# Minibinder designs against an RNA-binding S4 domain-containing protein

The target was an RNA-binding S4 domain-containing protein from Alphaproteobacteria.

Target sequence: MRLDKYLWFVRLTKTRGLAQDIAEAGHMRIDGRVVEQAHAAVRVGNVLTFPLHDRVRVIRVEALPARRGPAPEARSCYTDLGSAKPNSVDD

Starting binder sequence: NQARYMKLVREGAAFGRKSPDFSSLPKWARMAARGLNAAFERVAAAGSISDDGYQLIVEVLLTALDAEKDKKSPHYLFYKRTLDSMQRLAQ

Here is the predicted structure of the unmutated complex.
Amino acid sequence: MRLDKYLWFVRLTKTRGLAQDIAEAGHMRIDGRVVEQAHAAVRVGNVLTFPLHDRVRVIRVEALPARRGPAPEARSCYTDLGSAKPNSVDD
Amino acid sequence: NQARYMKLVREGAAFGRKSPDFSSLPKWARMAARGLNAAFERVAAAGSISDDGYQLIVEVLLTALDAEKDKKSPHYLFYKRTLDSMQRLAQ
Repeated sequence: MRLDKYLWFVRLTKTRGLAQDIAEAGHMRIDGRVVEQAHAAVRVGNVLTFPLHDRVRVIRVEALPARRGPAPEARSCYTDLGSAKPNSVDD
Repeated sequence: NQARYMKLVREGAAFGRKSPDFSSLPKWARMAARGLNAAFERVAAAGSISDDGYQLIVEVLLTALDAEKDKKSPHYLFYKRTLDSMQRLAQ
């Protein structure tokens, strides 16, 4: 799945344009490798590291959504490794 | 290797507490350094390192090393040695 589409579908970014900007700025990592292409391939099990809202986010891809669904569906698609609680949905 | 991992993590957390002047760094470097310090503290507080904790530490170390332009700085040298040690333990 395209990196920019993934970030947008899982509601990590409010717009696809922001996801494209993050990827193209050269601060995105997929499994420890810097990527600069918004269309870089994302697979289940990948770890994404990227800046968002003045923080470094580190997430693991758990699922590839078919749509930009509601927030609970979106949060189920990744695990936030930098959070004190995995998944911010009612655990 | 839990004891060896946890020694490195606790040393990383202690290093972050002693090296607090991020105000002179570019914004991305400040974000990366703060993210790394938070990751060390989180894993140290957990008392053990999981696969997720290992991945988090490695990703934020890579991010911090990439953001640091002065490859002779005490920060760069410490992070590089820590990353190398973490990866050696994982082999």

All structures were predicted and every binding outcome was inferred from them, with nothing measured.

## 1. Val60→Leu

Val60, in helix 3 of the binder, only grazed the target's Val58. Benchmarked against the starting sequence, the Val60→Leu variant ranked higher for predicted binding and became the working design.

Leu60 packed against both Val56 and Val58 on a target strand, while the binder's Arg42 stopped resting on target Ser83. Leucine reaches one carbon farther than valine, which probably let it fill a gap over this nonpolar patch.

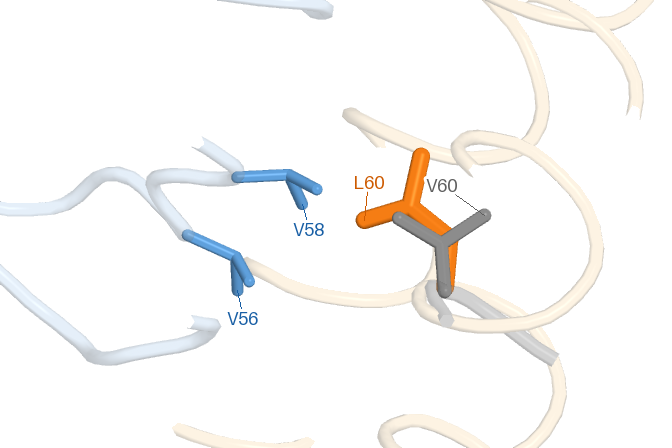
Val60→Leu beside target Val56 and Val58, with the old side chain in gray, the new one in orange and target residues in blue. Dashes in these pictures mark polar contacts in a single prediction; the discussion ignores those that don't recur across predictions.

## 2. Leu56→Gly

Leu56, in binder helix 3, lay against target Val58, Leu81 and Gly82. With Leu56→Gly included, the binder was predicted to underperform the working design, and the mutation was dropped.

Gly56 kept only a faint contact with target Leu81. Hydrogen bonds from binder Arg42 to the target's Leu81 backbone and from binder Glu59 to target Thr49 also disappeared. Removing the side chain likely left a hole in the hydrophobic interface, and glycine may also have loosened the helix.

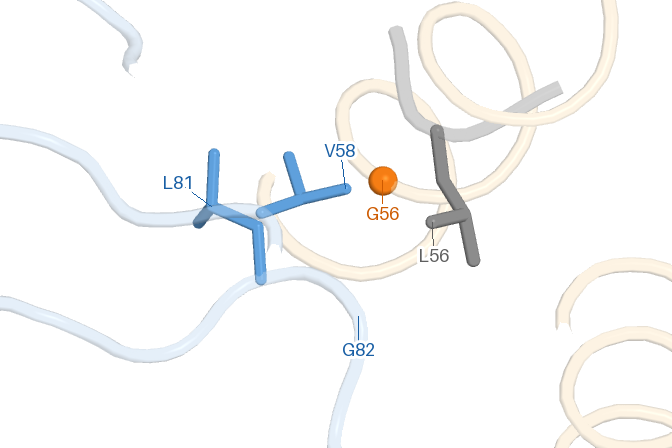
Leu56→Gly with target Val58, Leu81 and Gly82.

## 3. Asp52→Asn

Asp52, in binder helix 3, formed a salt bridge with target Arg60 and leaned on target Leu81. When the Asp52→Asn variant was set against the working design, its predicted binding was about the same, so Asp52 stayed.

Asn52 hydrogen-bonded to Arg60 and still met Leu81. A neutral amide of similar shape served as well as the carboxylate, suggesting that the charge added little.

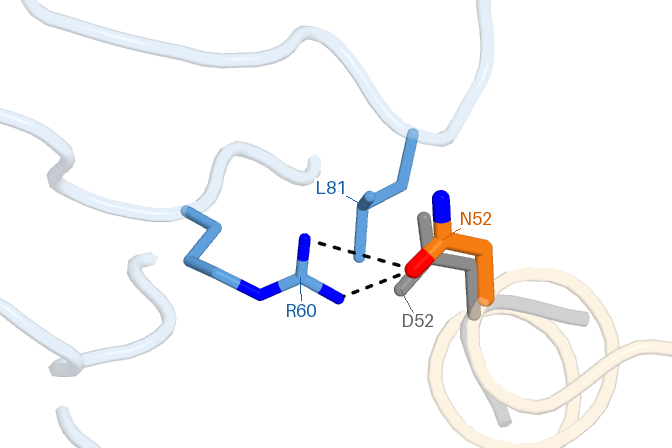
Asp52→Asn with target Arg60 and Leu81.

## 4. Arg42→Lys

From binder helix 2, Arg42 hydrogen-bonded to the backbone of Leu81 and Gly82 in a target loop. The computed effect of Arg42→Lys on binding, judged against the working design, was neutral. Arginine was retained.

Lys42 merely brushed the target from Leu81 through Ala84. The lost hydrogen bonds may have been worth little because water can satisfy an exposed loop backbone about as well.

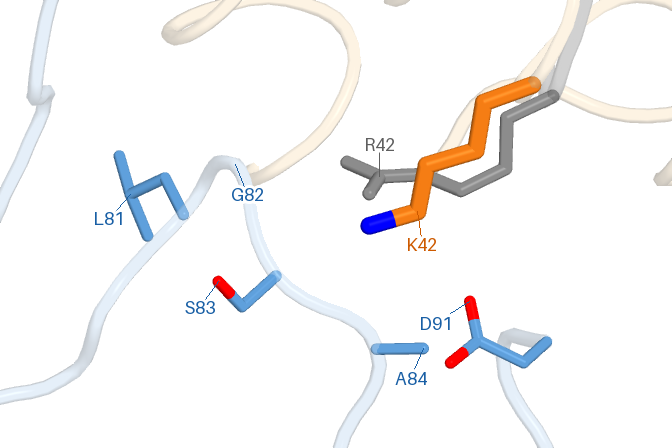
Arg42→Lys with target Leu81, Gly82, Ser83 and Ala84.

## 5. Glu59→Met

Glu59, in binder helix 3, hydrogen-bonded to the target's Thr49 and Gly32 backbone and lay across its Val47 and Val58. In the Glu59→Met variant, modelled recognition of the target matched that of the working design. The mutation was not carried forward.

Met59 gave up the hydrogen bonds, stayed against both valines and reached target Asp31. Nonpolar packing plausibly made up for the missing polar contacts.

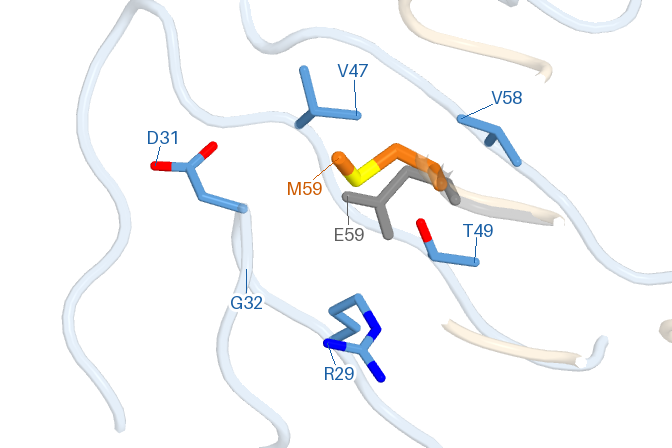
Glu59→Met with target Asp31, Gly32, Val47, Thr49 and Val58.

## 6. Trp28→Val

Trp28, in binder helix 2, rested on target His27 and Pro51. Between Trp28→Val and the working design, the predicted binding advantage went to the variant. The working design now carried both Val28 and Leu60.

Val28 met the same partners. Elsewhere, binder Leu62 settled against target Arg29, and binder Lys27 lost its salt bridge with target Asp54. The contacts alone did not explain the gain, though a compact side chain may have let the helices seat more comfortably than the bulky indole did.

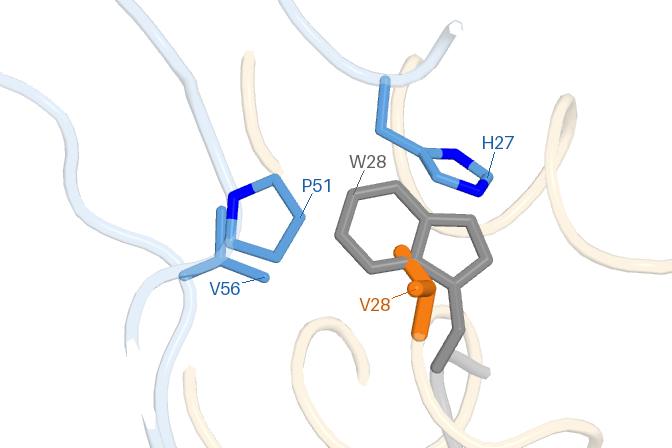
Trp28→Val with target His27, Pro51 and Val56.

## 7. Met31→Leu

Met31, in binder helix 2, stretched along target Pro51, Asp54 and Arg55. Benchmarked against the working design, the Met31→Leu variant ranked about equally for predicted binding and was set aside.

Leu31 reached only Asp54. The binder also lost the hydrogen bond from Arg42 to the target's Ser83 backbone and the salt bridge from Asp66 to target Arg29. These losses carried no evident cost, so the contacts were probably secondary.

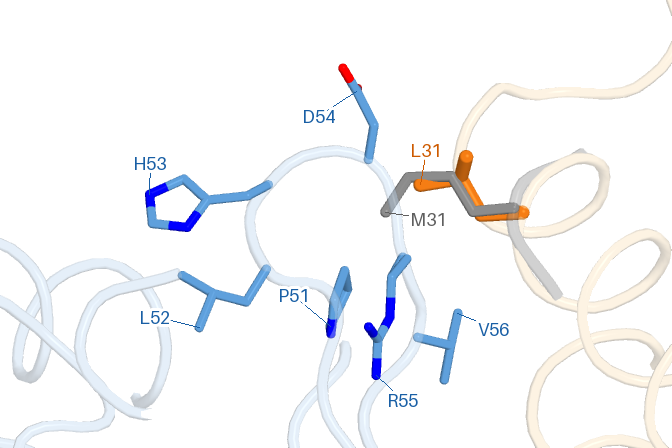
Met31→Leu with the target segment from Pro51 to Val56.

## 8. Asp52→Ala

Binder Asp52 still paired with target Arg60 and touched target Leu81. With Asp52→Ala included, the binder was expected to track the working design closely, and the mutation was not adopted.

Ala52 had no bond to Arg60 and only skimmed Leu81. This extended the asparagine result, since even a hydrogen bond seemed unnecessary here. Alanine's preference for helices may have offset any small loss.

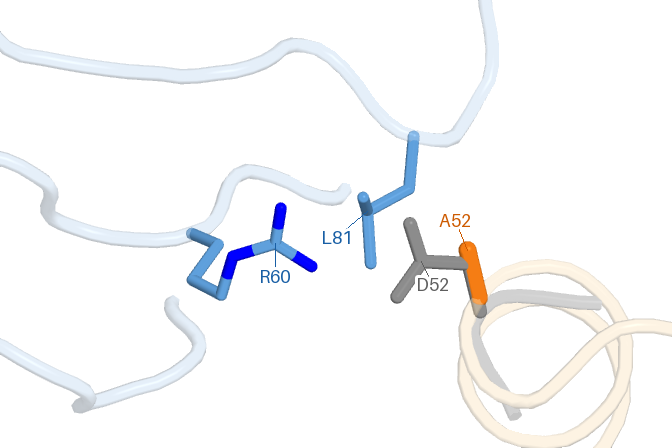
Asp52→Ala with target Arg60 and Leu81.

## 9. Leu56→Tyr

Binder Leu56 spanned the target's strand residue Val58 and loop residues Leu81 and Gly82. Set against the working design, the Leu56→Tyr variant was indistinguishable in computed binding. Leucine stayed.

Tyr56 covered the same residues, although binder Arg42 and Glu59 lost their hydrogen bonds to the target backbone. Taken with the glycine result, this suggested that the site needed nonpolar bulk and could accept it from an aromatic ring.

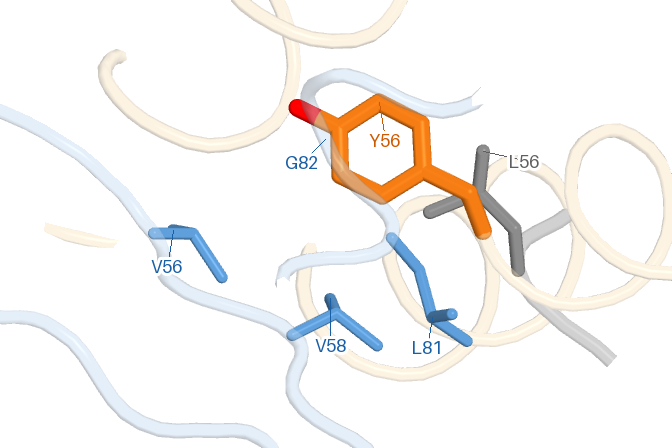
Leu56→Tyr with target Val56, Val58, Leu81 and Gly82.

## 10. Ala32→Ser

Ala32, in binder helix 2, made only glancing contact with target Val56. Judged against the working design, the predicted effect of Ala32→Ser on binding was neutral, and alanine was kept.

Ser32 touched Val56 just as lightly, and binder Arg42 lost its hydrogen bond to the target's Ser83 backbone. The added hydroxyl was probably too small and peripheral to matter.

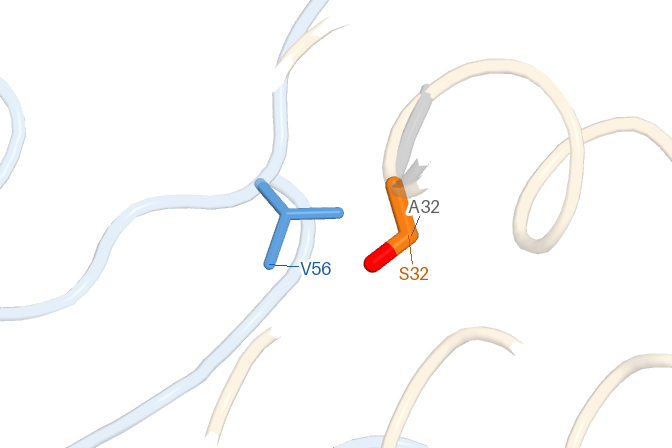
Ala32→Ser with target Val56.

## 11. Glu59→Lys

Binder Glu59 lay over target Val47, Thr49 and Val58, with hydrogen bonds to Thr49 and the Gly32 backbone. In the Glu59→Lys variant, predicted recognition of the target was on a par with the working design, which was left unchanged.

Lys59 kept that packing and added target Asp31, but made neither hydrogen bond. Binder Gln55 came away from target Val47 and Leu81. Tolerance of a charge reversal suggested that the hydrocarbon stem of this side chain mattered more than its tip.

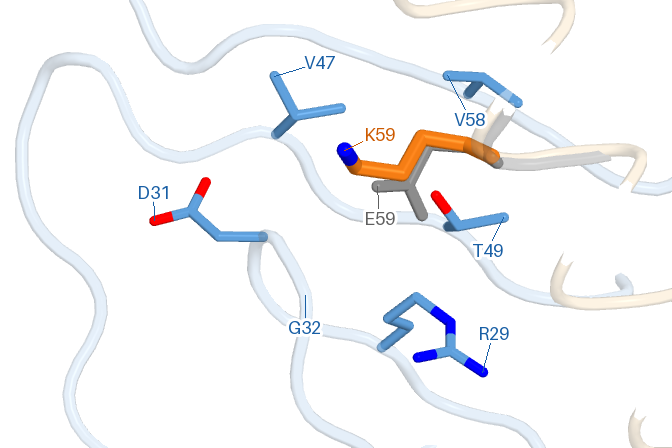
Glu59→Lys with target Asp31, Gly32, Val47, Thr49 and Val58.

## 12. Leu62→Ala

Leu62, in binder helix 3, leaned on Arg29 in a target loop. The comparison of Leu62→Ala with the working design ended in a tie for predicted binding, so leucine remained.

Ala62 hardly reached Arg29. Binder Glu59 formed a salt bridge with that arginine while losing its contacts with the target's Gly32 backbone and Val47. The new pairing may have compensated for the lost packing.

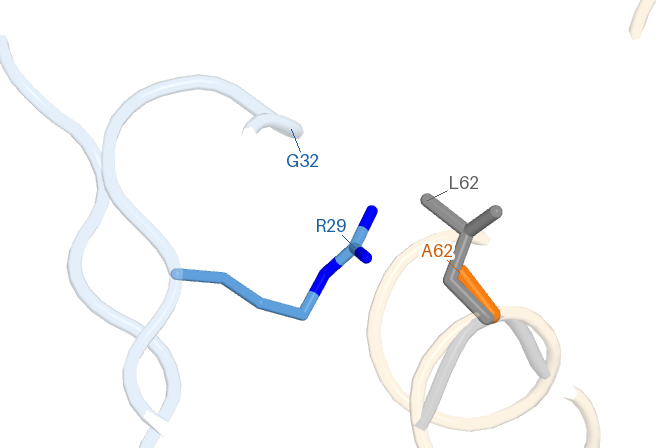
Leu62→Ala with target Arg29 and Gly32.

## 13. Lys27→Leu

Lys27, in binder helix 2, had no persistent contact with the target at this stage. Benchmarked against the working design, the Lys27→Leu variant ranked about level for modelled binding and was not kept.

Leu27 found no steady partner either. Exchanging a charged side chain for a nonpolar one presumably mattered little because neither engaged the target.

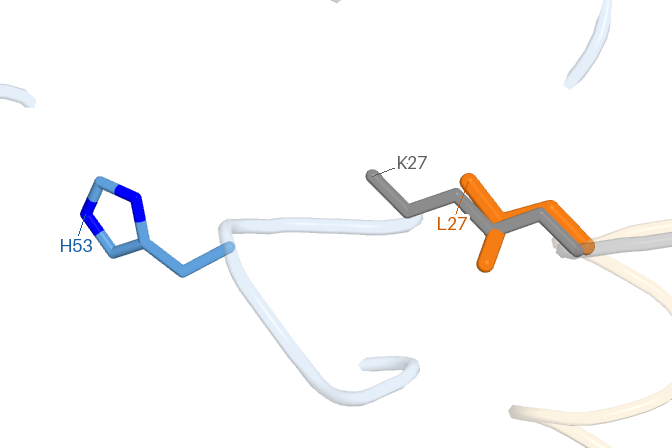
Lys27→Leu with target His53.

## 14. Thr63→Lys

Thr63, in binder helix 3, sat against target Val56. With Thr63→Lys included, the binder was predicted to underperform the working design by a wide margin, and the mutation was rejected.

The binder could not be placed on the target with confidence, so no new contacts could be read. A plausible cause was that a long, charged lysine could neither fit nor stay hydrated where the small threonine had met a nonpolar surface.

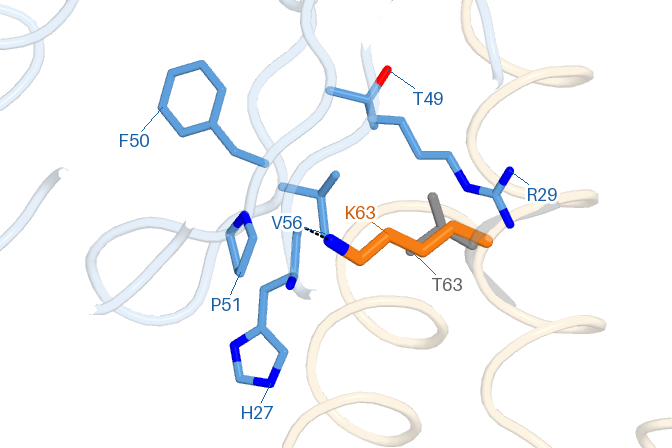
Thr63→Lys with target His27, Arg29, Thr49, Phe50, Pro51 and Val56.

## 15. Glu59→Met alongside Val28

Glu59→Met came up again, now in a binder carrying Val28. The glutamate contacted target Val47, Thr49 and Val58 and hydrogen-bonded to Thr49 and the Gly32 backbone. Set against the working design, the variant showed essentially the same predicted binding, and Glu59 stayed.

This time Met59 rested on target Thr49 and Val58, without hydrogen bonds. Glutamate, methionine and lysine all reached Val58, consistent with a position that accepted long, flexible side chains regardless of charge.

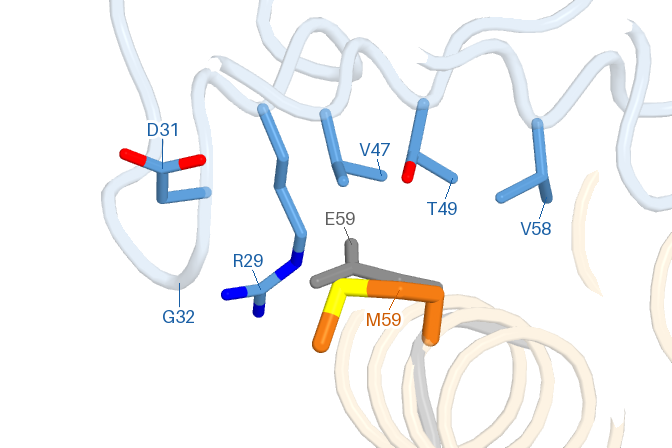
Glu59→Met with target Gly32, Val47, Thr49 and Val58.

## 16. Val28→Gln

Binder Val28 nestled against target His27 and Pro51. Judged against the working design, the effect of Val28→Gln was a reduction in predicted binding. Valine was retained.

Gln28 made only marginal contact with either residue. Binder Leu62 left target Arg29, binder Glu59 gained a salt bridge and a backbone hydrogen bond with that arginine, and binder Met31 reached target Val56. These additions apparently did not repay the loss of snug packing, for which a flexible polar amide was probably ill suited.

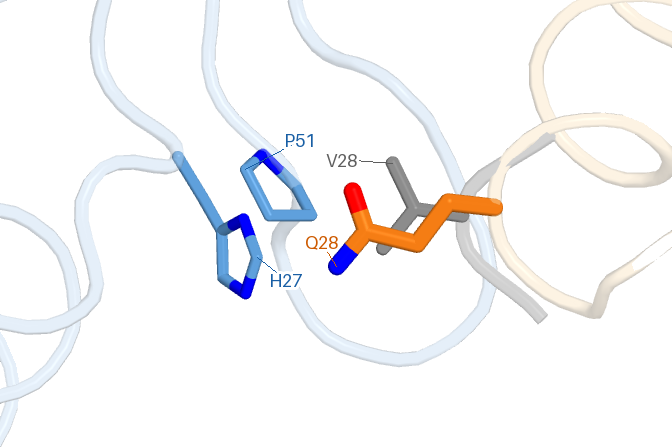
Val28→Gln with target His27 and Pro51.

## 17. Asp52→Gly

Binder Asp52 held its salt bridge to target Arg60 and its contact with target Leu81. In the Asp52→Gly variant, computed recognition of the target was intact relative to the working design, but the mutation was not taken up.

Gly52 scarcely touched either partner. Binder Gln55 lost its packing against target Val47 and Leu81, while binder Leu62 gained contact with target Gly32. Unlike binder position 56, this site seemed not to need a side chain, perhaps because it lay at the rim of the interface.

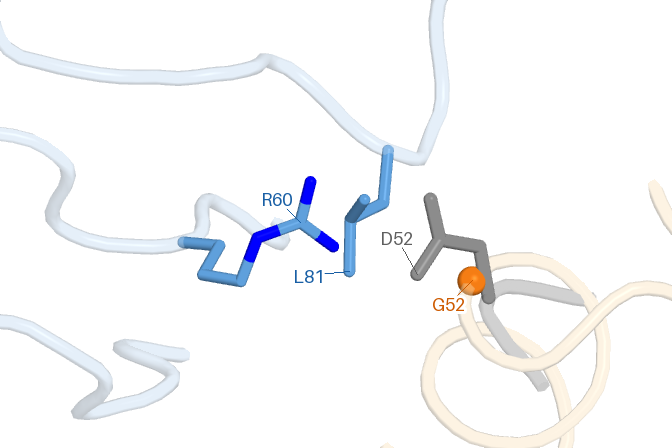
Asp52→Gly with target Arg60 and Leu81.

## 18. Gln55→Leu

Gln55, in binder helix 3, lay against target Val47 and Leu81. Between Gln55→Leu and the working design, neither had a predicted binding advantage, and glutamine stayed.

Leu55 only grazed those residues. Its shorter, branched side chain may have reached them too poorly to profit from being more hydrophobic.

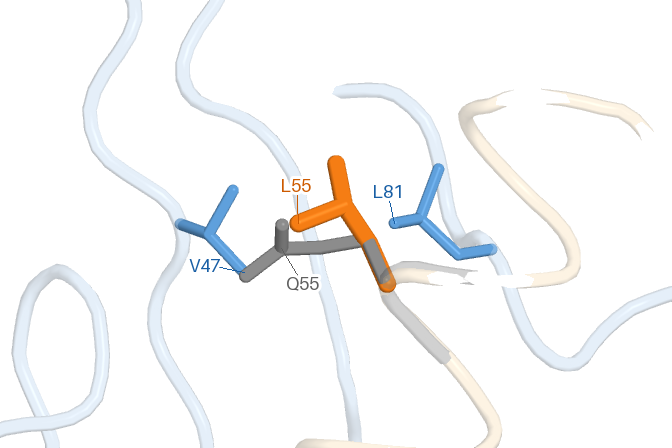
Gln55→Leu with target Val47 and Leu81.

## The final design

The best design overall was design 6, which combined Val60→Leu with Trp28→Val. It ranked far above the start for predicted binding, and its interface was modelled with confidence.

Final binder sequence: NQARYMKLVREGAAFGRKSPDFSSLPKVARMAARGLNAAFERVAAAGSISDDGYQLIVELLLTALDAEKDKKSPHYLFYKRTLDSMQRLAQ

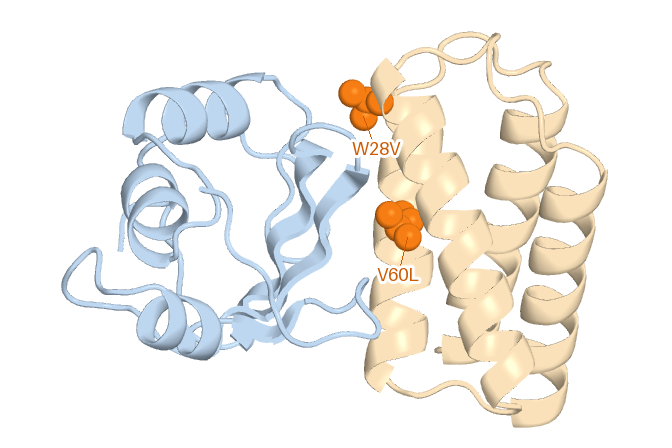
The whole final complex, with the target in pale blue, the binder in pale orange and the mutated side chains, Val28 and Leu60, as orange spheres.

## What the predictions favored

The predictions favored well-fitted nonpolar packing on the target's strands and adjoining loops. On binder helix 3, position 60 did better with leucine than valine over target Val56 and Val58. Binder position 56 called for a substantial side chain, leucine or tyrosine, against target Val58, Leu81 and Gly82. The binder's small Thr63 also met target Val56, although lysine was the only alternative tried. On helix 2, position 28 did best with a compact, nonpolar valine against target His27 and Pro51.

The surrounding binder positions were more forgiving when changed one at a time. Position 59 accepted long side chains of either charge or none, position 52 did not need its salt bridge, and the mutations tried at 27, 31, 32, 42, 55 and 62 made little difference. The choices to avoid, by these predictions, were glycine at 56, lysine at 63, a side chain too short to span the target's valines at 60, and bulky tryptophan or polar glutamine at 28.